User: The target is a GIY-YIG nuclease family protein from unclassified Betaproteobacteria.

Target sequence: MLRGIVTARSLMSITSASIPFTESLIANAPQAPGVFALWAGGGIVYYGRAMTIRIALDEQLRARMLSGERVSGCSWEVAADPEQRQRELMFGYLAAHQRMPLWNDPQRLPTC

Starting nanobody: EVQLVESGGGLVQAGGSLRLSCVASGISVSDLAVAWYRQPPGNERDWVATIDPVSTQYADSVKGRFTVSRDNAKNTLYLQMNSLEPEDTATYYCWDMDREIWGQGTLVTVSS

The two are predicted to dock like this:
Amino acid sequence: MLRGIVTARSLMSITSASIPFTESLIANAPQAPGVFALWAGGGIVYYGRAMTIRIALDEQLRARMLSGERVSGCSWEVAADPEQRQRELMFGYLAAHQRMPLWNDPQRLPTC
Amino acid sequence: EVQLVESGGGLVQAGGSLRLSCVASGISVSDLAVAWYRQPPGNERDWVATIDPVSTQYADSVKGRFTVSRDNAKNTLYLQMNSLEPEDTATYYCWDMDREIWGQGTLVTVSS
Repeated sequence: MLRGIVTARSLMSITSASIPFTESLIANAPQAPGVFALWAGGGIVYYGRAMTIRIALDEQLRARMLSGERVSGCSWEVAADPEQRQRELMFGYLAAHQRMPLWNDPQRLPTC
Repeated sequence: EVQLVESGGGLVQAGGSLRLSCVASGISVSDLAVAWYRQPPGNERDWVATIDPVSTQYADSVKGRFTVSRDNAKNTLYLQMNSLEPEDTATYYCWDMDREIWGQGTLVTVSS
């Protein structure tokens, strides 16, 4: 149980908190450009960018249902320049972990 | 179509230096976010360094020895490798982060 910690921006941060990755909860995602993260095993496994965050999360949910890959949570951040923001997040992850997030790892990505 | 081509690999003695090139076509190198990776024989790829228009980052294992740079006139990225050690032996790749495109790689062998 969390103690009564309140901040102006404590509801969600793309790197520090997530919501369950479900159709009902991602329906609240912004219809706006930005970035999102997928979470598994207690950590971030993918950073993505989108011109419309809600649409991208719907697509990710559908893709994971078909593939059977388990995603435990998601988070997002509205950003006017999604490519730049995704690069910032990826660079931060690289600095902290000395590797890409698991599903951004080029060695893992399919060639076709 | 966008392509990246690495070159400059070869055999070098420990303690030596080598400069790798990553030549871009179909896109200006001034706009690229590129990561250098290396794959030691029989191992997975390891992240080496990243360069984008505003910043550079290096893996802890190469800091102070390797430098990335950009030559807009030649549309080429460089990886300058100094104080080479046998554990630097690997195939080196450049990877376009935004388009998720790999080069074909260039082999570096560091002999003791």

Model: All the structures and binding outcomes discussed here are computed predictions, and none is a laboratory measurement.

User: Numbering each chain sequentially, what happens with binder Ser55 to Val?

Model: Ser55, in CDR2, has no assignable contacts because the starting nanobody has no reliable placement on the target. Predicted affinity stays about the same. The valine mutant cannot be placed reliably either, and the starting design remains the parent, the design on which edits are made.

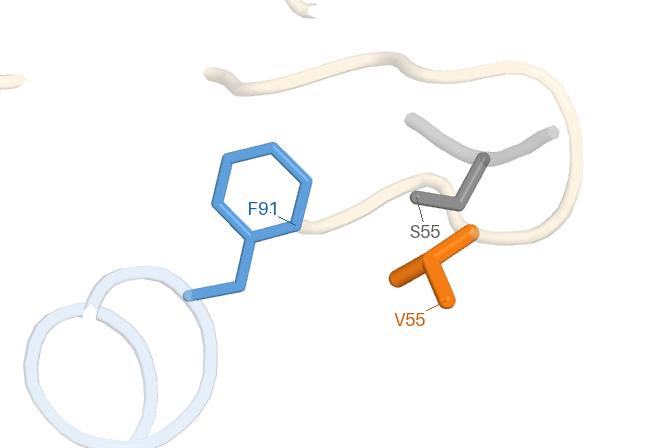
Binder Ser55 to Val is shown with target Phe91, with the old side chain gray, the new one orange and target residues blue. Only one of the repeated predictions is pictured each time, with dashes for its possible hydrogen bonds; the description keeps to bonds found in a majority of the models.

User: What about Ala59 to Val, also in CDR2?

Model: The partners of Ala59 are likewise unknown. Predicted affinity is essentially unchanged. Val59 does rest against target Gln98, but that contact brings no evident benefit, and the edit is dropped.

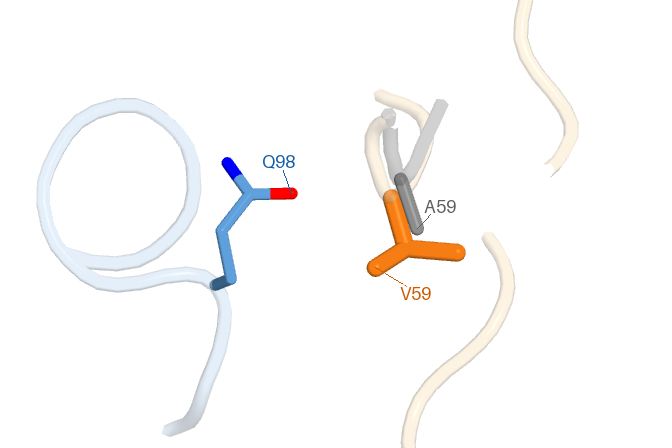
Binder Ala59 to Val is shown with target Gln98.

User: And Ala33 to Asp, in CDR1?

Model: Ala33 has no dependable contacts in this parent. With aspartate, predicted affinity decreases. The mutant's placement is also uncertain, so contacts cannot explain the loss, and alanine stays.

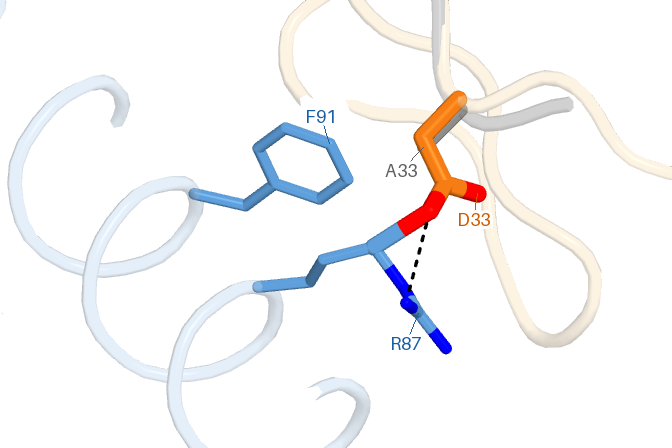
Binder Ala33 to Asp appears with target Arg87 and Phe91.

User: What does Ser55 to Arg do?

Model: It replaces the same serine with no defined partners. Predicted affinity increases, and this mutant becomes the parent. Arg55 lies against Glu88 and Phe91 on a target helix. Its long side chain plausibly reaches a surface that serine and valine cannot, offering a hydrocarbon stretch to the ring and a positive charge near the glutamate.

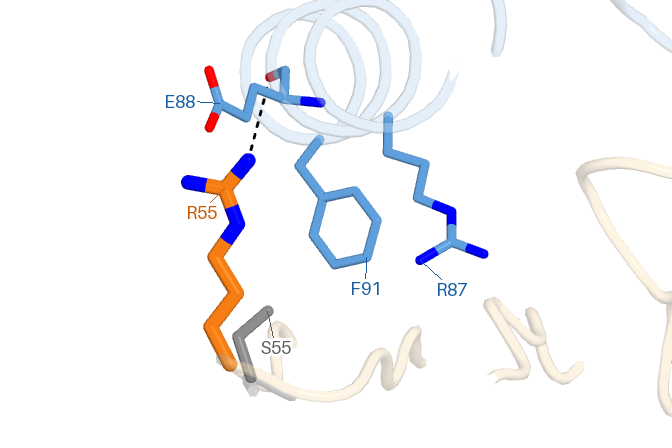
Binder Ser55 to Arg is drawn with target Arg87, Glu88 and Phe91.

User: With Arg55 in place, how does Asp52 to Leu fare?

Model: Asp52, in CDR2, sits against target Phe91. There is little change in predicted affinity, so aspartate is retained. Leucine keeps the contact with Phe91, while binder Met97 loses its own. A more hydrophobic side chain here seems to offer no net advantage.

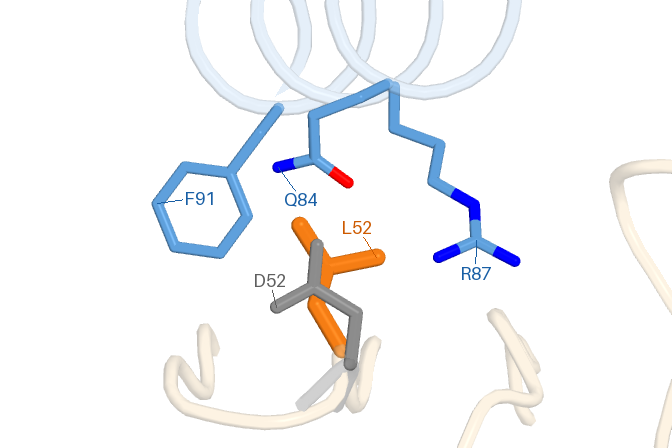
Binder Asp52 to Leu is shown with target Gln84, Arg87 and Phe91.

User: What about Thr56 to Tyr?

Model: This CDR2 threonine makes no consistent contact with the target. The edit increases predicted affinity and is carried forward. Tyr56 only grazes target Phe91, but binder Thr50 and Gln57 both gain contact with target Leu94, while binder Met97 leaves Phe91. The benefit may therefore be indirect, with the larger residue changing how CDR2 settles on the helix.

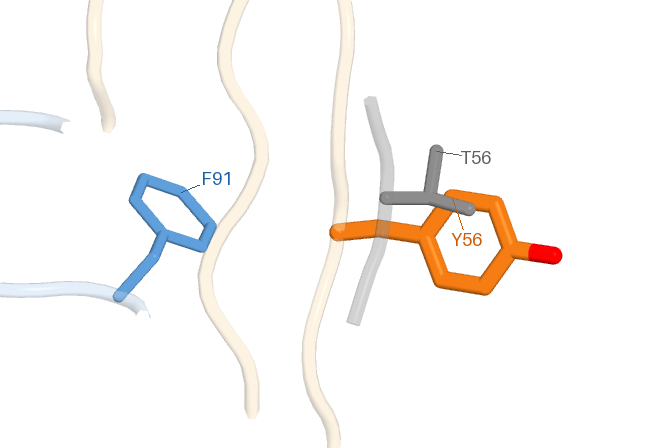
Binder Thr56 to Tyr appears with target Phe91.

User: On that parent, what follows from Asp52 to Glu?

Model: Asp52 still lies against target Phe91. Predicted affinity decreases sharply, and the edit is dropped. Glu52 also touches Phe91, and binder Met97 regains that ring, but Arg55 loses it. Binder Thr50 parts from target Leu94, and the backbone hydrogen bond from binder Asp31 to target Arg87 disappears. Since the charge is unchanged, the extra length probably disturbs the surrounding fit.

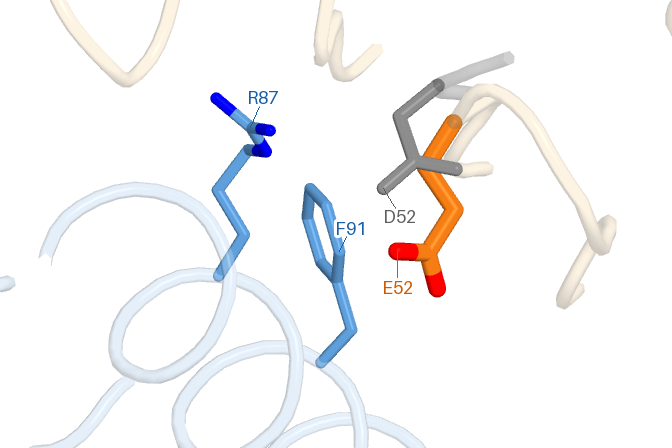
Binder Asp52 to Glu is drawn with target Arg87 and Phe91.

User: How about Thr50 to Asp?

Model: Thr50, in CDR2, nestles against target Phe91 and Leu94. The result is a large decrease in predicted affinity, so threonine stays. The mutant has no trustworthy bound arrangement. A likely reason is the cost of stripping water from a carboxylate to press it against hydrophobic side chains.

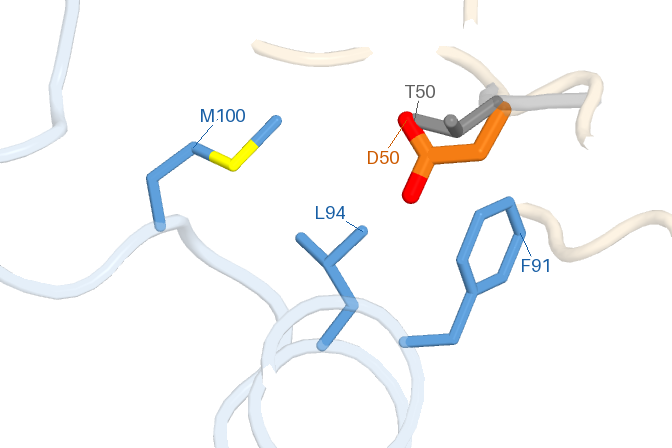
Binder Thr50 to Asp is overlaid on the parent's pose with target Phe91, Leu94 and Met100.

User: And Gln57 to Lys?

Model: Gln57, also in CDR2, lies across target Phe91, Leu94 and Ala95. Predicted affinity decreases, and the parent is kept. Lysine still meets Phe91 and Ala95 but misses Leu94. A positive charge may suit this nonpolar patch less well than the neutral amide does.

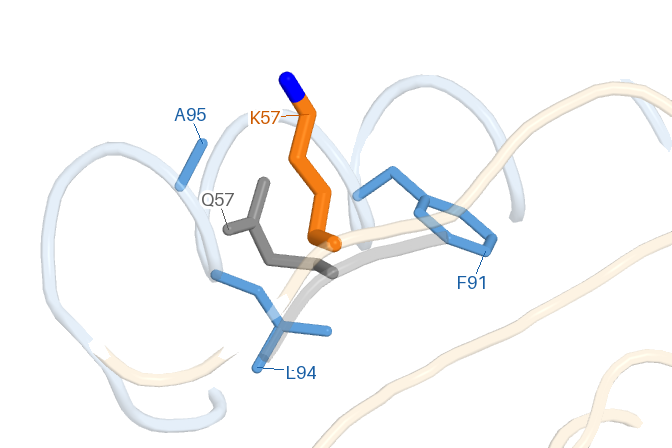
Binder Gln57 to Lys is shown with target Phe91, Leu94 and Ala95.

User: What happens with Pro53 to Trp?

Model: Pro53, in CDR2, just brushes target Arg87. Predicted affinity decreases greatly, so proline remains. The tryptophan mutant cannot be positioned with confidence. Its bulk may not fit, or the loop may depend on the way proline restricts the backbone.

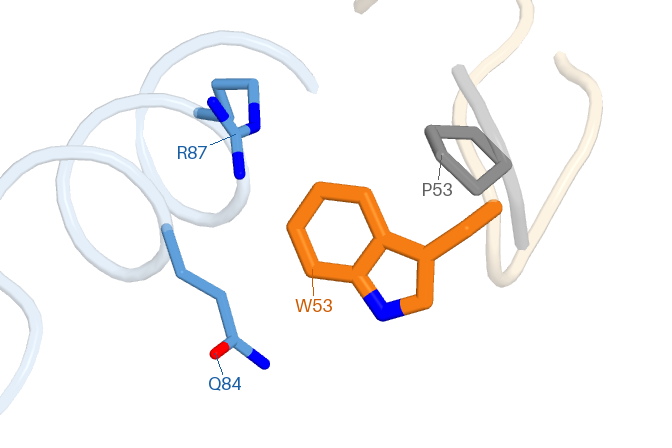
Binder Pro53 to Trp appears with target Gln84 and Arg87.

User: In CDR3, what does Trp95 to Tyr do?

Model: Trp95 rests on Pro106 in a target loop. Predicted affinity holds roughly level, and the edit is not adopted. Tyrosine maintains the contact, and binder Met97 gains one with target Met100. Aromatic faces often pair well with proline, and either ring seems adequate here.

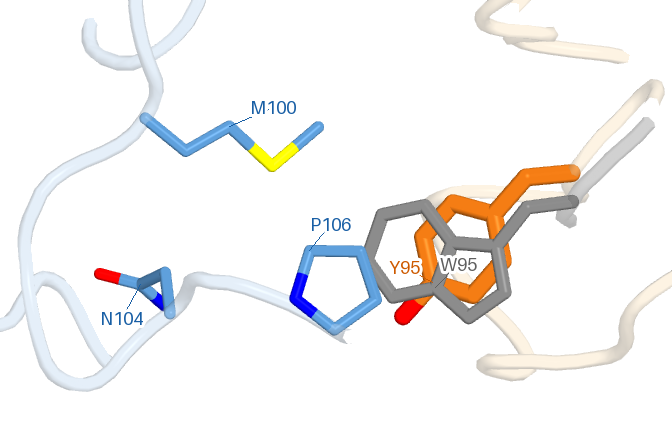
Binder Trp95 to Tyr is drawn with target Met100, Asn104 and Pro106.

User: What about Pro53 to Gln?

Model: The proline again starts with only a glancing contact to target Arg87. This edit decreases predicted affinity and is set aside. Gln53 finds no lasting partner, and binder Gln57 loses target Leu94. Since glutamine is also unfavorable, tryptophan's bulk is probably only part of the story, and proline may help shape CDR2.

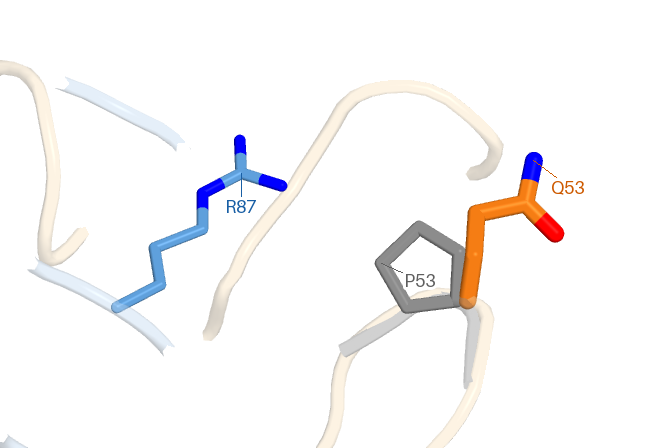
Binder Pro53 to Gln is shown with target Arg87.

User: How does Met97 to Phe fare?

Model: Met97, in CDR3, touches target Met90. Predicted affinity decreases, so methionine stays. Phe97 spreads across target Arg87, Met90, Phe91 and Met100, yet binder Thr50 and Gln57 both lose target Leu94, and binder Asp31 loses its backbone hydrogen bond to Arg87. The rigid ring appears to gain local contact at the expense of the wider fit.

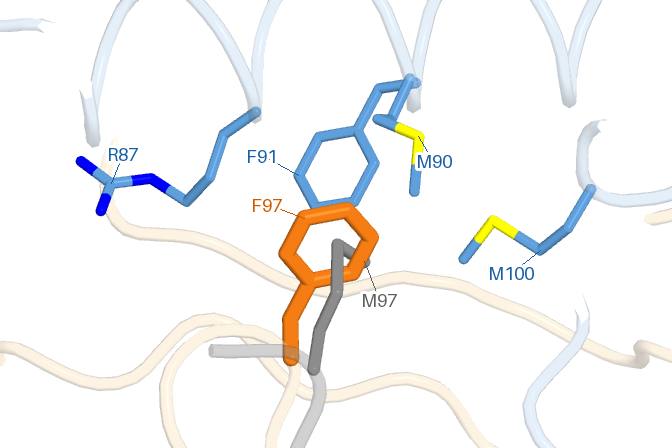
Binder Met97 to Phe appears with target Arg87, Met90, Phe91 and Met100.

User: And Val54 to Lys?

Model: Val54, in CDR2, has no persistent target partner. With lysine, predicted affinity increases, making this mutant the new parent. Lys54 itself only skims target Gln84, and the larger changes are in the binder's framework. Tyr37 gains a hydrogen bond and Arg45 a salt bridge to target Asp105, and Gln39 meets target Leu109, while Arg45 gives up a backbone hydrogen bond to target Gln107. A small shift of the whole nanobody could be responsible, though the lysine's own contact does not explain it.

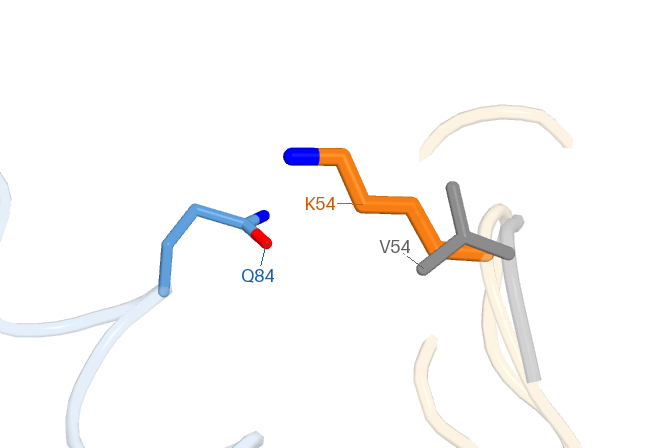
Binder Val54 to Lys is drawn with target Gln84.

User: With Lys54 included, what does Gln57 to Glu do?

Model: Gln57 still covers target Phe91, Leu94 and Ala95. Predicted affinity is about the same, and glutamine is kept. Glu57 loses Leu94, and the newly gained framework contacts with target Asp105 and Leu109 disappear. Possibly in compensation, binder Arg45 recovers its bond to target Gln107 and binder Trp95 reaches target Met100. Lysine at position 57 also lost Leu94, so its penalty in the earlier parent may owe more to charge or shape than to that contact.

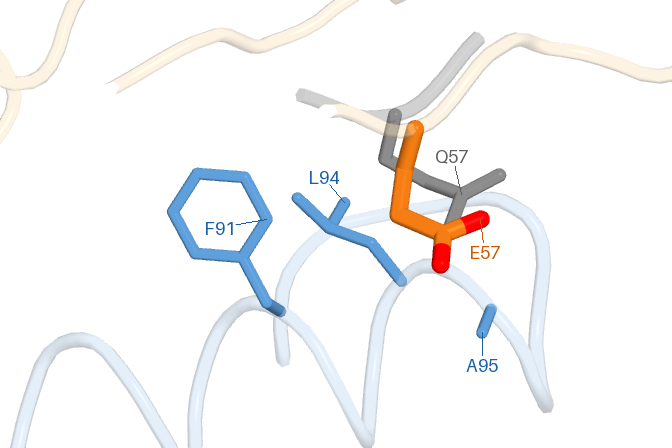
Binder Gln57 to Glu is shown with target Phe91, Leu94 and Ala95.

User: What about Arg55 to Gly?

Model: Arg55 leans on target Glu88 and Phe91. A steep decrease in predicted affinity follows, and arginine stays. Glycine retains only a faint touch on Phe91, and the framework links from Tyr37 and Arg45 to target Asp105 and from Gln39 to target Leu109 are lost. This supports the idea that arginine's reach anchors CDR2, although glycine may also loosen the loop.

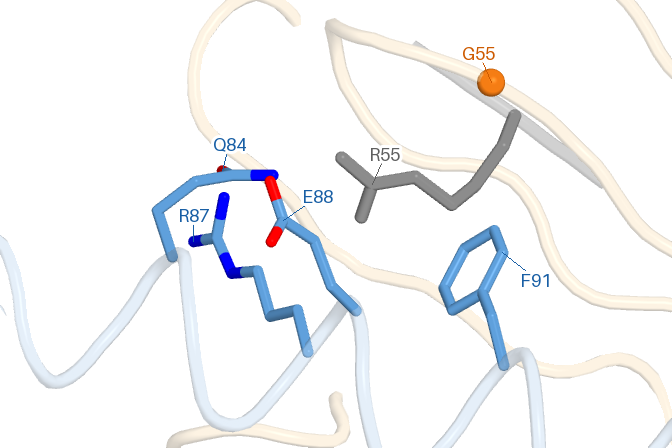
Binder Arg55 to Gly appears with target Gln84, Arg87, Glu88 and Phe91.

User: What happens if Asp52 to Leu is made in the current parent?

Model: Asp52 now forms a salt bridge with target Arg87 as well as touching Phe91. Here predicted affinity decreases, and the edit is dropped. Leucine contacts both residues but cannot pair with the charge. Binder Gln57 gains a hydrogen bond to the Phe91 backbone and binder Trp95 meets target Met100, but the same framework links to Asp105 and Leu109 vanish. An edit that was neutral earlier probably costs more now because there is a salt bridge to lose.

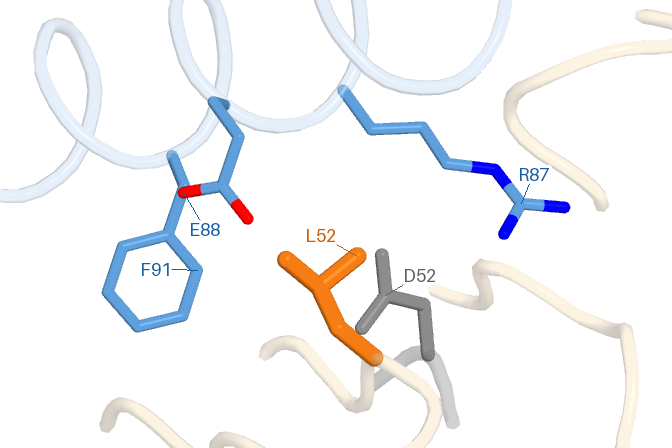
Binder Asp52 to Leu is drawn with target Arg87, Glu88 and Phe91.

User: And Pro53 to Tyr?

Model: Pro53 still makes only light contact with target Arg87. Predicted affinity decreases by a wide margin, so the parent stands. As with tryptophan, no reliable complex emerges. Every replacement tried here is unfavorable, the aromatic ones most of all, which suggests both a backbone role for proline and limited room.

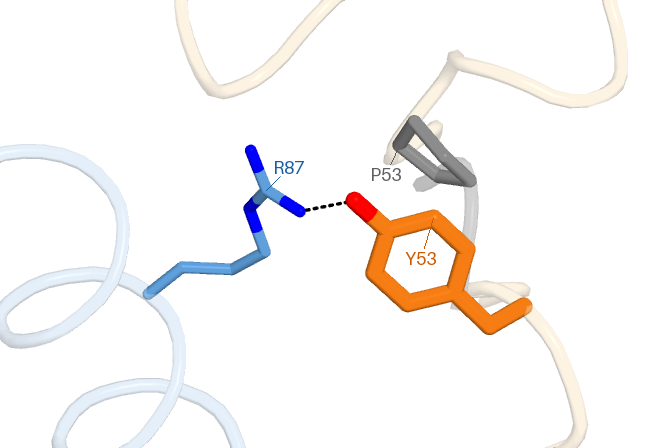
Binder Pro53 to Tyr is shown with target Arg87.

User: Which design is best overall?

Model: It is the one combining Val54 to Lys, Ser55 to Arg and Thr56 to Tyr. Its predicted affinity is far higher than that of the starting nanobody, and its interface is modelled with moderate confidence.

Final sequence: EVQLVESGGGLVQAGGSLRLSCVASGISVSDLAVAWYRQPPGNERDWVATIDPKRYQYADSVKGRFTVSRDNAKNTLYLQMNSLEPEDTATYYCWDMDREIWGQGTLVTVSS

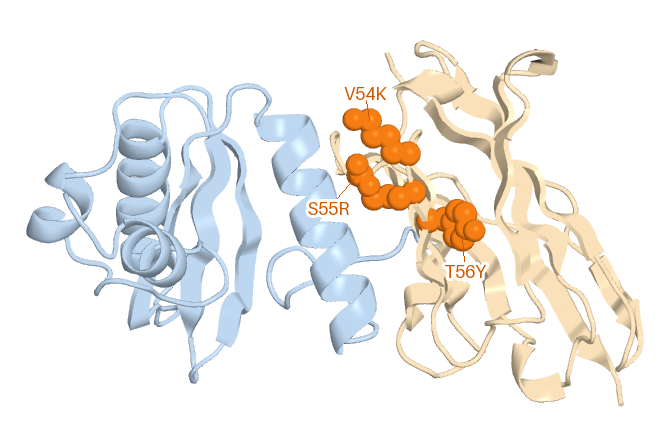
The final complex is shown with the target pale blue, the binder pale orange and the side chains that differ from the start as orange spheres.

User: What does this target want from a binder?

Model: The predictions favor a CDR2 fitted against the target helix around Arg87, Phe91 and Leu94. On the binder, that means a small, uncharged Thr50, a short, acidic Asp52 to pair with target Arg87, and a long Arg55 reaching target Glu88 and Phe91. Position 57 accepts glutamine or glutamate. Pro53, Lys54 and Tyr56 are favored despite little direct contact, perhaps because they set the loop's shape and seating.

In CDR3, the predictions favor flexible Met97 against target Arg87, Met90 and Met100, and an aromatic ring at position 95 on target Pro106. Framework residues Tyr37, Gln39, Arg45, Tyr93 and Trp102 hold the target loop from Asp105 to Pro110, while binder Trp47 covers target Leu94 and Gln98, although no edit tests these positions directly.

The predictions argue against aspartate at binder positions 33 and 50, glutamate or leucine at 52, replacing Pro53, glycine at 55, lysine at 57 and phenylalanine at 97. They favor side chains that preserve the fit of the whole interface over ones that add local contacts while displacing others.